# Nanobody mutations at a surface of collagen VIII alpha 2

The target was a protein annotated as collagen, type VIII, alpha 2 [Falco peregrinus], from Caligidae, and its sequence may represent a single domain. The site was a largely hydrophobic face of β-strands, edged by basic residues and adjoined by the target's C-terminal segment. All structures and binding outcomes described here came from computational prediction, not measurement.

Target sequence: MYHHLQFLLFICFSLFNGSSPESSTEIKEISSNIKKLTDTFVGSCSSSKHDYLSLERRLTDLENRLNGHSPLGQTVFFNAYSSNALICDSGCNVTYTQTFGDSHSALDVQTGIFECPRSGHYFFQFHALVESGHEARVIILVNDVPTLYMYDKDHAKYNWRYSMISQSLIYAIHRGDKVVVRLHKGALKGGGSHAFTSFVGMLVQENDDGINKSKSPKSLFK

Starting nanobody: QVQLVESGGGSVQAGGSLRLSCAASGNISDDMLMGWFRQGPGKEREGVASIFQPMEFEYYTDSVKGRFTISQDNAKNTIYLQMNSLKPEDTAMYFCAGKDIGRGSFPRYSNMDYWGRGTQVTVSS

Predicted starting complex, target first:
Amino acid sequence: MYHHLQFLLFICFSLFNGSSPESSTEIKEISSNIKKLTDTFVGSCSSSKHDYLSLERRLTDLENRLNGHSPLGQTVFFNAYSSNALICDSGCNVTYTQTFGDSHSALDVQTGIFECPRSGHYFFQFHALVESGHEARVIILVNDVPTLYMYDKDHAKYNWRYSMISQSLIYAIHRGDKVVVRLHKGALKGGGSHAFTSFVGMLVQENDDGINKSKSPKSLFK
Amino acid sequence: QVQLVESGGGSVQAGGSLRLSCAASGNISDDMLMGWFRQGPGKEREGVASIFQPMEFEYYTDSVKGRFTISQDNAKNTIYLQMNSLKPEDTAMYFCAGKDIGRGSFPRYSNMDYWGRGTQVTVSS
Repeated sequence: MYHHLQFLLFICFSLFNGSSPESSTEIKEISSNIKKLTDTFVGSCSSSKHDYLSLERRLTDLENRLNGHSPLGQTVFFNAYSSNALICDSGCNVTYTQTFGDSHSALDVQTGIFECPRSGHYFFQFHALVESGHEARVIILVNDVPTLYMYDKDHAKYNWRYSMISQSLIYAIHRGDKVVVRLHKGALKGGGSHAFTSFVGMLVQENDDGINKSKSPKSLFK
Repeated sequence: QVQLVESGGGSVQAGGSLRLSCAASGNISDDMLMGWFRQGPGKEREGVASIFQPMEFEYYTDSVKGRFTISQDNAKNTIYLQMNSLKPEDTAMYFCAGKDIGRGSFPRYSNMDYWGRGTQVTVSS
């Protein structure tokens, strides 16, 4: 890849220096491997030395962002589960019995609170099994502002079936924002060796450019 | 197709109480978000309190927490706003509003589908 960019750079460098065929000879020494990249640049080589170096820098930056060494070092994720039953009539936080990963130790399993360690857009997903013969009403809250509801209020009519409730969102949050799942009312099934309750979150896109900031949610009303 | 009628407004001294009612009629959904909004003199309309009926979840703006209570009568399709410890800055036209929202939706007051005509609340100092 870099050989194609370097070949194009040498072609453009020769042209901008007012160069003789000898500068073109130096470009000939660059491997014909640049030809794949040259097809991308042929139509746009007009201020070509600066353009080539700029594109090479951007390609290197993009490659670094796509390689695992940057995303894995900067990403935020957690993966939490509960095998406990939970019954609640007036709102209680869902808590967790184990995690299979928490890259920044940002989820307190005892309180159920995820404190955002890095601003950006996050994917969140919650799953739970509704206890047979019960309802369940669950809310995902950011800074105590409800963002999602999931519920099965009619499940109590069907004591012979299981019902899974789930929801997911991509949501912009800021460092220090607190995300929690709350069982407003009802019952979630415990599973002994099976964890029927899960809460997963991961940073999808970090906001590095000082691009603001929708403010953290402060009110349903805005 | 849903009509909202407020009542219970009036004048009261600071520190007093009022109870607003909003009766809903027409083709009312089981998944109704209901709420109270207000507009003071020379101000923009603002949200006060809401209740999402399927969840029985109450939400309040910060300026009224601890003083106002929203409630509902499931049998009458009516919501109430109990307003205690009233202040002169609570003086406004109070509107009932409703939205039929799907499960898993984000409830936003800017997208309310139905509005009442309003009832005036005046708090004198």

Numbering runs sequentially along each chain and follows no antibody scheme. Initially, the binder's CDR2 covered target Ile139, Pro146, Tyr149 and Tyr151, while CDR3 reached target Thr147, Leu169 and Tyr171. Both loops joined the framework around target Phe221. Each mutant was made from, and compared with, the best design so far, termed the template.

## Serine 50 to arginine, phenylalanine 52 to leucine, tyrosine 109 to glycine

These mutations weakened the modelled interaction. Binder Ser50 and Tyr109 had rested against target Phe221, and binder Phe52 against target Tyr149 and Tyr151. The mutant could not be placed reliably, but losing two rings and adding a bulky charge probably suited this aromatic surface poorly.

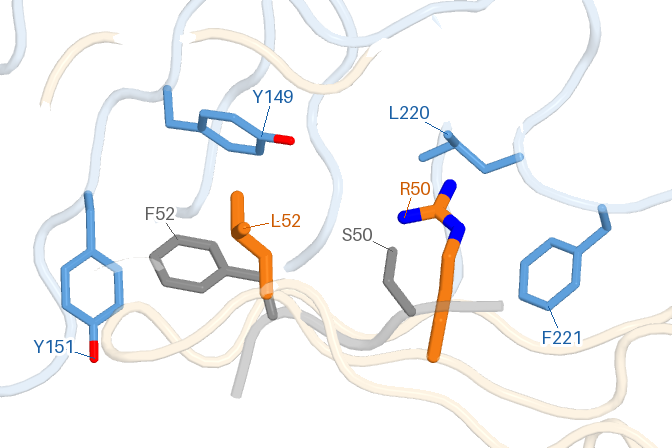
Serine 50 to arginine and phenylalanine 52 to leucine, with old side chains gray, new ones orange, and target Tyr149, Tyr151, Leu220 and Phe221 blue. Dashes in these pictures mark polar contacts in a single prediction; the text counts only contacts that most of the models share.

## Glutamate 56 to leucine, tyrosine 59 to glutamate

The predicted interaction was weaker with this pair, and its geometry was uncertain. Leucine could not reproduce the salt bridge from binder Glu56 to target Arg137, and glutamate was probably a poor substitute for a ring lying against target Pro146, Leu220 and Phe221. The starting design remained the template.

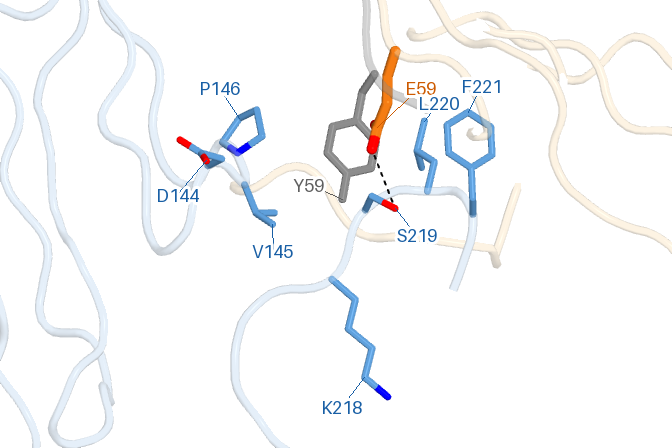
Tyrosine 59 to glutamate beside target Pro146, Leu220 and Phe221.

## Isoleucine 101 to leucine, tyrosine 109 to isoleucine, serine 110 to glycine

The modelled interaction became much stronger, and this mutant became the template. Binder Leu101 reached target Tyr149, whereas isoleucine had lacked a steady partner. Binder Ile109 gave up tyrosine's contacts with target Phe221 and Lys222 and only grazed Leu220. Position 110 made no steady contact before or after.

Nearby, binder Ser105 gained a backbone hydrogen bond with target Tyr149 and a hydrogen bond to Gln167. CDR3 may therefore have settled more closely along the target strand, although no single mutation could be credited.

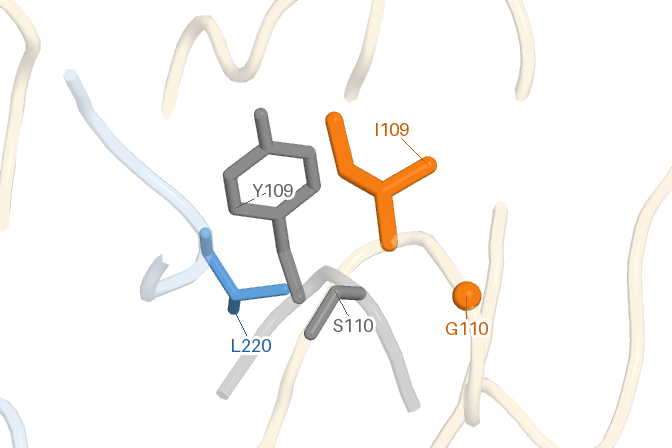
Tyrosine 109 to isoleucine and serine 110 to glycine near target Leu220, with the old binder superimposed on the new pose.

## Leucine 33 to serine, serine 50 to glutamate, serine 105 to glutamate, phenylalanine 106 to leucine

This combination greatly weakened predicted binding and yielded no dependable complex. Binder Leu33 and Ser105 had engaged target Tyr149, while binder Phe106 had covered target Thr147 and Tyr171. Reduced packing, or new negative charges beside target Tyr149 and Phe221, may have been responsible.

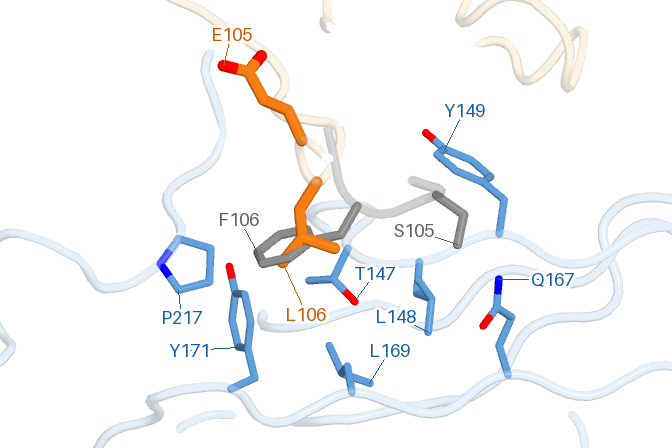
Phenylalanine 106 to leucine and serine 105 to glutamate near target Thr147, Tyr149, Gln167 and Tyr171.

## Glutamine 53 to methionine, tyrosine 59 to asparagine

A much weaker modelled interaction followed, without a reliable pose. Binder Gln53 had only brushed target Lys153, whereas binder Tyr59 had spanned target Pro146 and Phe221. Loss of that ring seemed the likelier cause, since asparagine is short and polar.

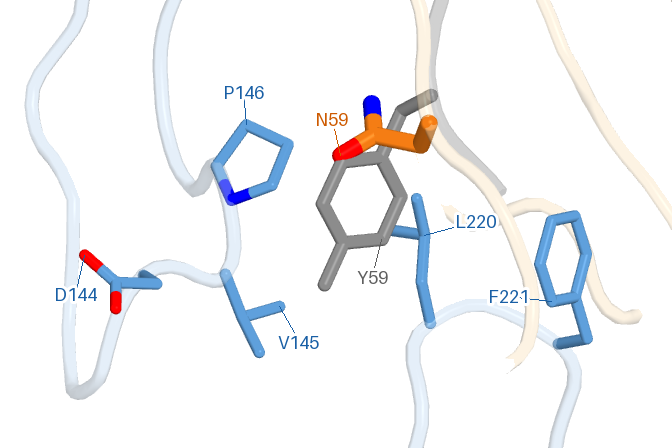
Tyrosine 59 to asparagine beside target Pro146, Leu220 and Phe221.

## Serine 50 to aspartate, phenylalanine 57 to alanine, tyrosine 59 to glutamine, serine 105 to histidine

Predicted binding weakened sharply, and the nanobody shifted. Binder Ala57 lost phenylalanine's contacts with target Ile139 and Pro146. Binder Gln59 no longer reached target Phe221, against which binder Asp50 now placed a charge. Binder His105 retained the backbone bond to target Tyr149 but lost the bond to Gln167. Backbone pairing was apparently insufficient to offset these changes.

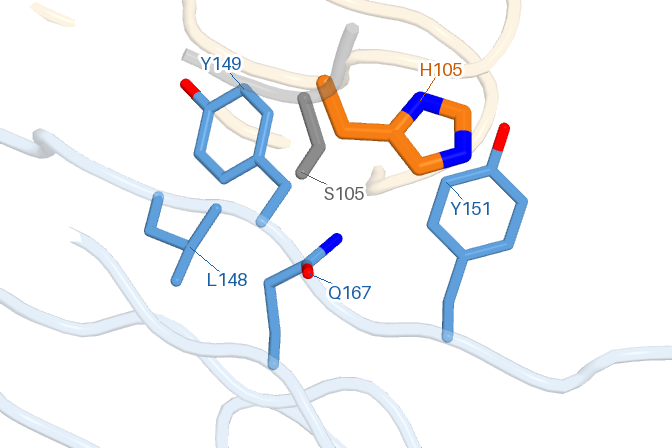
Serine 105 to histidine among target Leu148, Tyr149, Tyr151 and Gln167.

## Proline 54 to glutamate, methionine 55 to tryptophan, glutamate 56 to glutamine, phenylalanine 57 to tryptophan

Rewriting this stretch made the modelled interaction far weaker and left its geometry unresolved. Binder Met55 and Phe57 had both fitted against target Ile139 and Tyr149, where two tryptophans may have been too large. Glutamine also removed the charge that had paired with target Arg137.

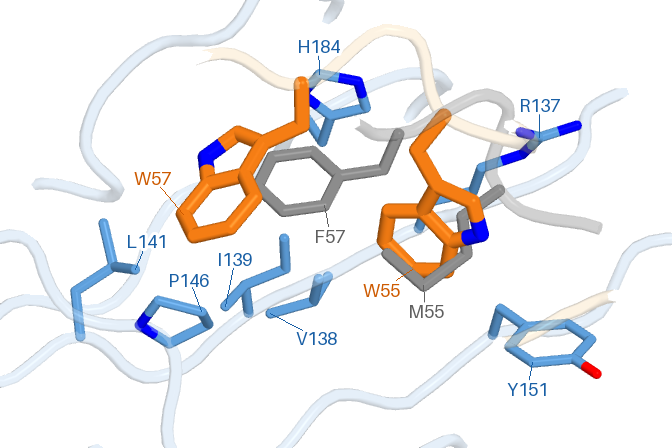
Methionine 55 and phenylalanine 57 to tryptophan near target Arg137, Ile139, Pro146 and His184.

## Aspartate 31 to asparagine, leucine 33 to arginine, phenylalanine 106 to arginine

This mutant was predicted to bind much more weakly, in no well-defined orientation. Binder Asp31 had hydrogen-bonded to target Tyr151. The arginines replaced hydrophobic side chains lying on target Tyr149 and Tyr171, where burying charge was probably costly.

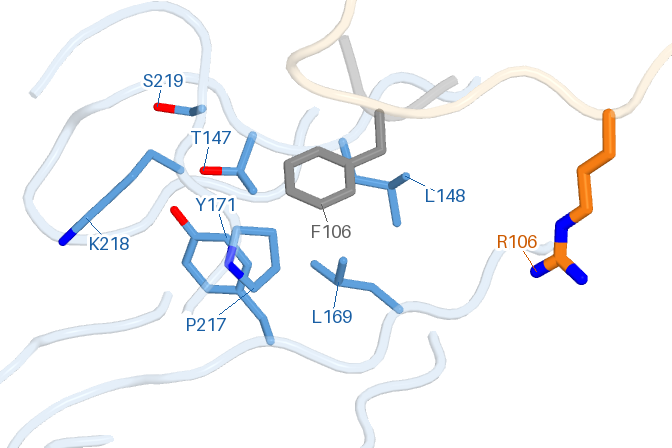
Phenylalanine 106 to arginine near target Thr147, Leu169 and Tyr171, with the mutant superimposed on the template's pose.

## Phenylalanine 52 to tyrosine, proline 54 to alanine, phenylalanine 106 to glutamate

Together these changes greatly weakened the computed interaction, and no trustworthy pose emerged. Binder Pro54 had made only marginal contacts. More plausible causes were the hydroxyl added to binder Phe52, which had lain against target Tyr151, and the carboxylate introduced near target Thr147 and Tyr171.

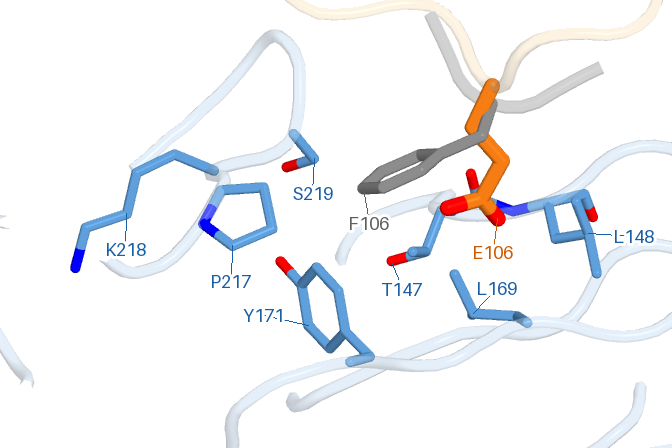
Phenylalanine 106 to glutamate near target Thr147, Leu169 and Tyr171, with the mutant overlaid on the template's pose.

## Leucine 33 to threonine, phenylalanine 52 to valine, serine 105 to isoleucine, isoleucine 109 to leucine

The modelled interaction weakened, and the pose moved. The smaller binder residues Thr33 and Val52 lost contact with target Tyr149 and Tyr151, respectively. Binder Ile105 touched target Tyr149 without serine's hydrogen bonds, while binder Leu109 merely grazed target Phe221. New contacts with the target's C-terminal segment apparently did not compensate.

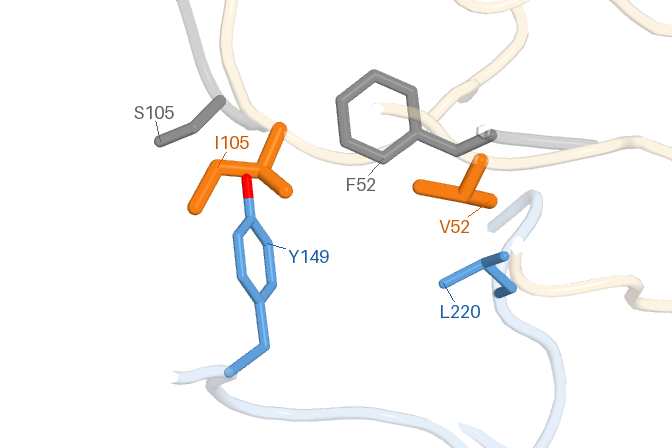
Serine 105 to isoleucine and phenylalanine 52 to valine near target Tyr149 and Leu220, with the old binder overlaid on the new pose.

## Phenylalanine 57 to leucine, serine 105 to aspartate, phenylalanine 106 to leucine, arginine 108 to leucine

The result was a far weaker predicted interaction with no reliable placement. Leucine may have covered target Ile139, Pro146 and His184 less fully than binder Phe57, and aspartate may have disturbed the hydrogen bonds of binder Ser105. The mutations at 106 and 108 also replaced the partners of target Tyr171 and Lys218.

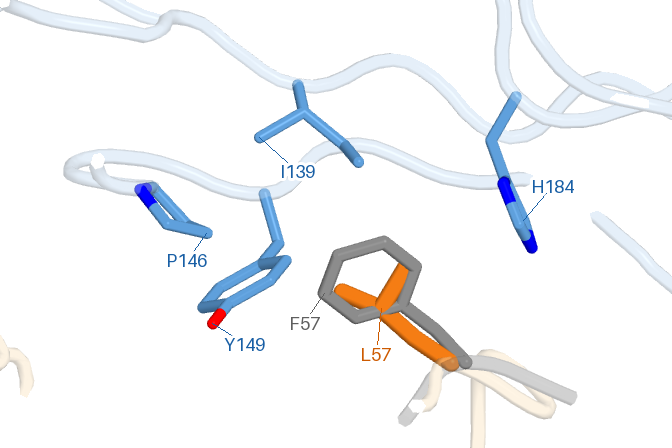
Phenylalanine 57 to leucine among target Ile139, Pro146, Tyr149 and His184.

## Aspartate 31 to phenylalanine, proline 54 to tyrosine

Adding these rings made modelled binding much weaker and the pose uncertain. Phenylalanine could not supply aspartate's side-chain hydrogen bond to target Tyr151, and tyrosine may have crowded target Tyr151 and Lys153. The template was retained.

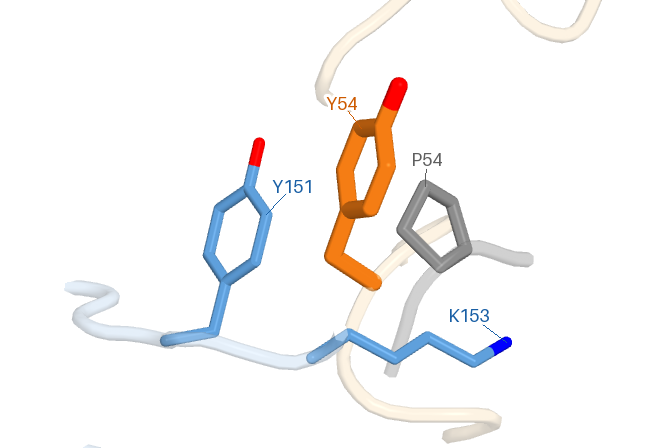
Proline 54 to tyrosine beside target Tyr151 and Lys153, with the mutant placed on the template's pose.

## Proline 54 to alanine, phenylalanine 57 to tyrosine

This pair strengthened the modelled interaction and was carried forward. Binder Ala54 settled against target Tyr151, which proline had scarcely reached, while binder Tyr57 kept phenylalanine's contacts with target Ile139, Pro146, Tyr149 and His184. Releasing proline's backbone constraint may have improved the fit, but the contacts revealed no role for the new hydroxyl, and neither mutation was tested alone.

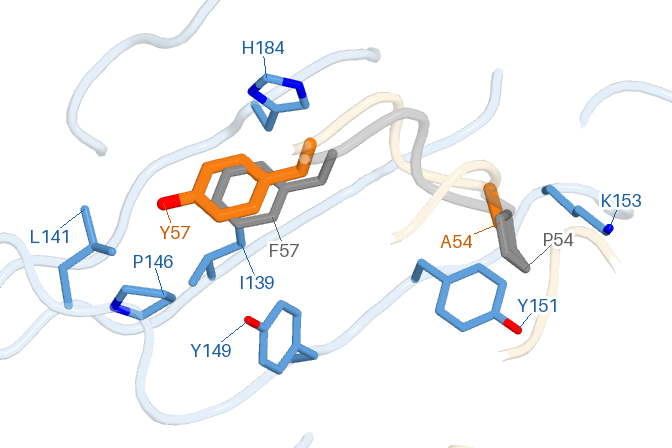
Phenylalanine 57 to tyrosine and proline 54 to alanine near target Ile139, Pro146, Tyr151 and His184.

## Tyrosine 57 to asparagine, serine 105 to alanine, methionine 112 to lysine

Against the new template, predicted binding was far weaker, and the complex was poorly defined. The mutations removed the ring covering target Ile139 and Pro146, deleted the hydroxyl near target Gln167, and put a charge where methionine had met target Leu220. Any of these could have contributed.

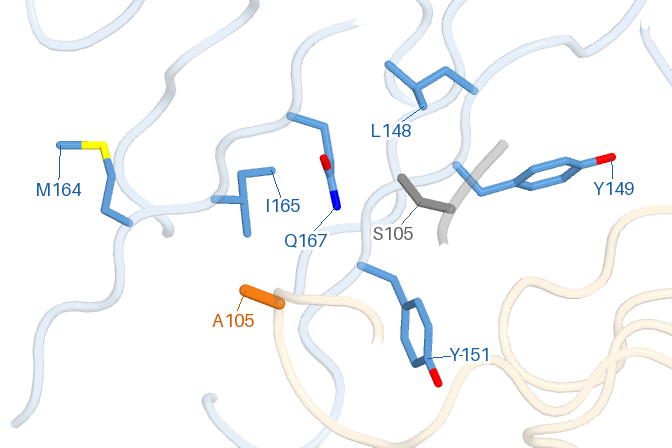
Serine 105 to alanine near target Tyr149 and Gln167, with the mutant superimposed on the template's pose.

## Aspartate 31 to asparagine, proline 107 to valine

The modelled interaction grew weaker, so the template was unchanged. Binder Asn31 lost aspartate's hydrogen bond to target Tyr151 and its salt bridge with Lys153. Binder Val107, which has the amide hydrogen that proline lacks, gained a backbone bond with target Thr147. The losses at position 31 probably outweighed this gain, although binder Glu56 also lost a salt bridge with target Lys185.

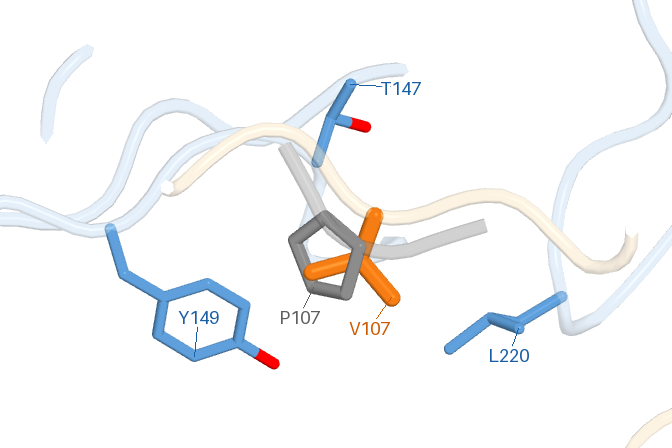
Proline 107 to valine beside target Thr147, Tyr149 and Leu220.

## Phenylalanine 106 to glutamine, proline 107 to valine, isoleucine 109 to tryptophan, methionine 112 to leucine

These mutations produced a stronger modelled interaction and were kept. Binder Val107 again paired with the backbone of target Thr147, this time with binder Asp31 intact. Binder Trp109 lay against target Leu220 and Phe221 and hydrogen-bonded to the backbone of Pro146, a dual role suited to an indole ring.

Binder Gln106 exchanged phenylalanine's contacts for one with target Leu169, and binder Leu112 lost contact with target Leu220. The gains at 107 and 109 plausibly outweighed these losses, though their contributions were not separated.

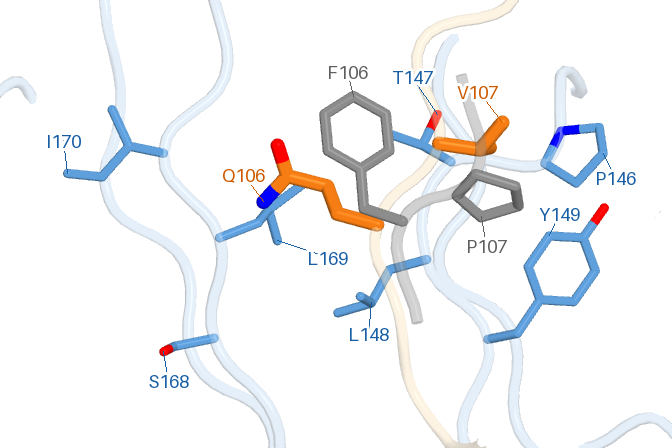
Phenylalanine 106 to glutamine and proline 107 to valine near target Thr147, Tyr149 and Leu169.

## The final design and the target's preferences

This last mutant was the best overall, with a much stronger predicted interaction than the starting nanobody. It had acquired Ala54, Tyr57, Leu101, Gln106, Val107, Trp109, Gly110 and Leu112.

Final sequence: QVQLVESGGGSVQAGGSLRLSCAASGNISDDMLMGWFRQGPGKEREGVASIFQAMEYEYYTDSVKGRFTISQDNAKNTIYLQMNSLKPEDTAMYFCAGKDLGRGSQVRWGNLDYWGRGTQVTVSS

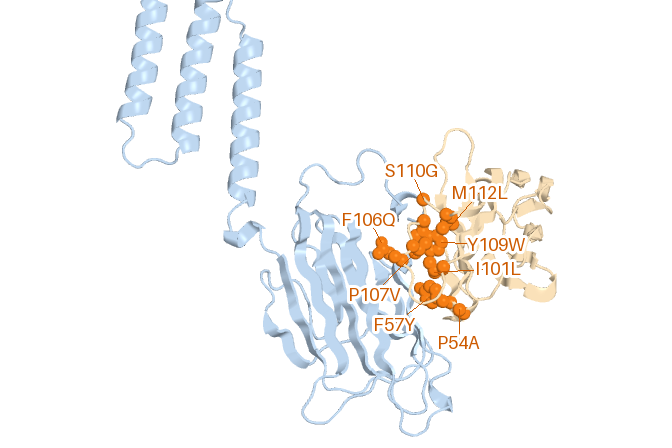
The final complex, with the target pale blue, the binder pale orange and side chains that differ from the start shown as orange spheres.

Because every mutant combined several mutations, preferences at single positions remained inferences. The predictions favored hydrophobic cover of target Tyr149 and Tyr151 by binder Leu33, Phe52, Met55 and Leu101, with a small residue at 54. Around target Pro146, they favored phenylalanine or tyrosine at binder position 57 and tyrosine at 59. Acidic binder residues Asp31 and Glu56 suited the edge formed by target Tyr151, Lys153 and Arg137.

In CDR3, the predictions favored backbone pairing with the target strand through binder Ser105 and Val107, together with tryptophan at 109 against target Leu220 and Phe221. Position 106 did not have to be aromatic. They disfavored combinations that introduced charge at binder positions 33, 50, 105, 106 or 112, removed the rings at 52, 57 or 59, crowded positions 54 to 57 with larger aromatics, or replaced Asp31 or Ser105.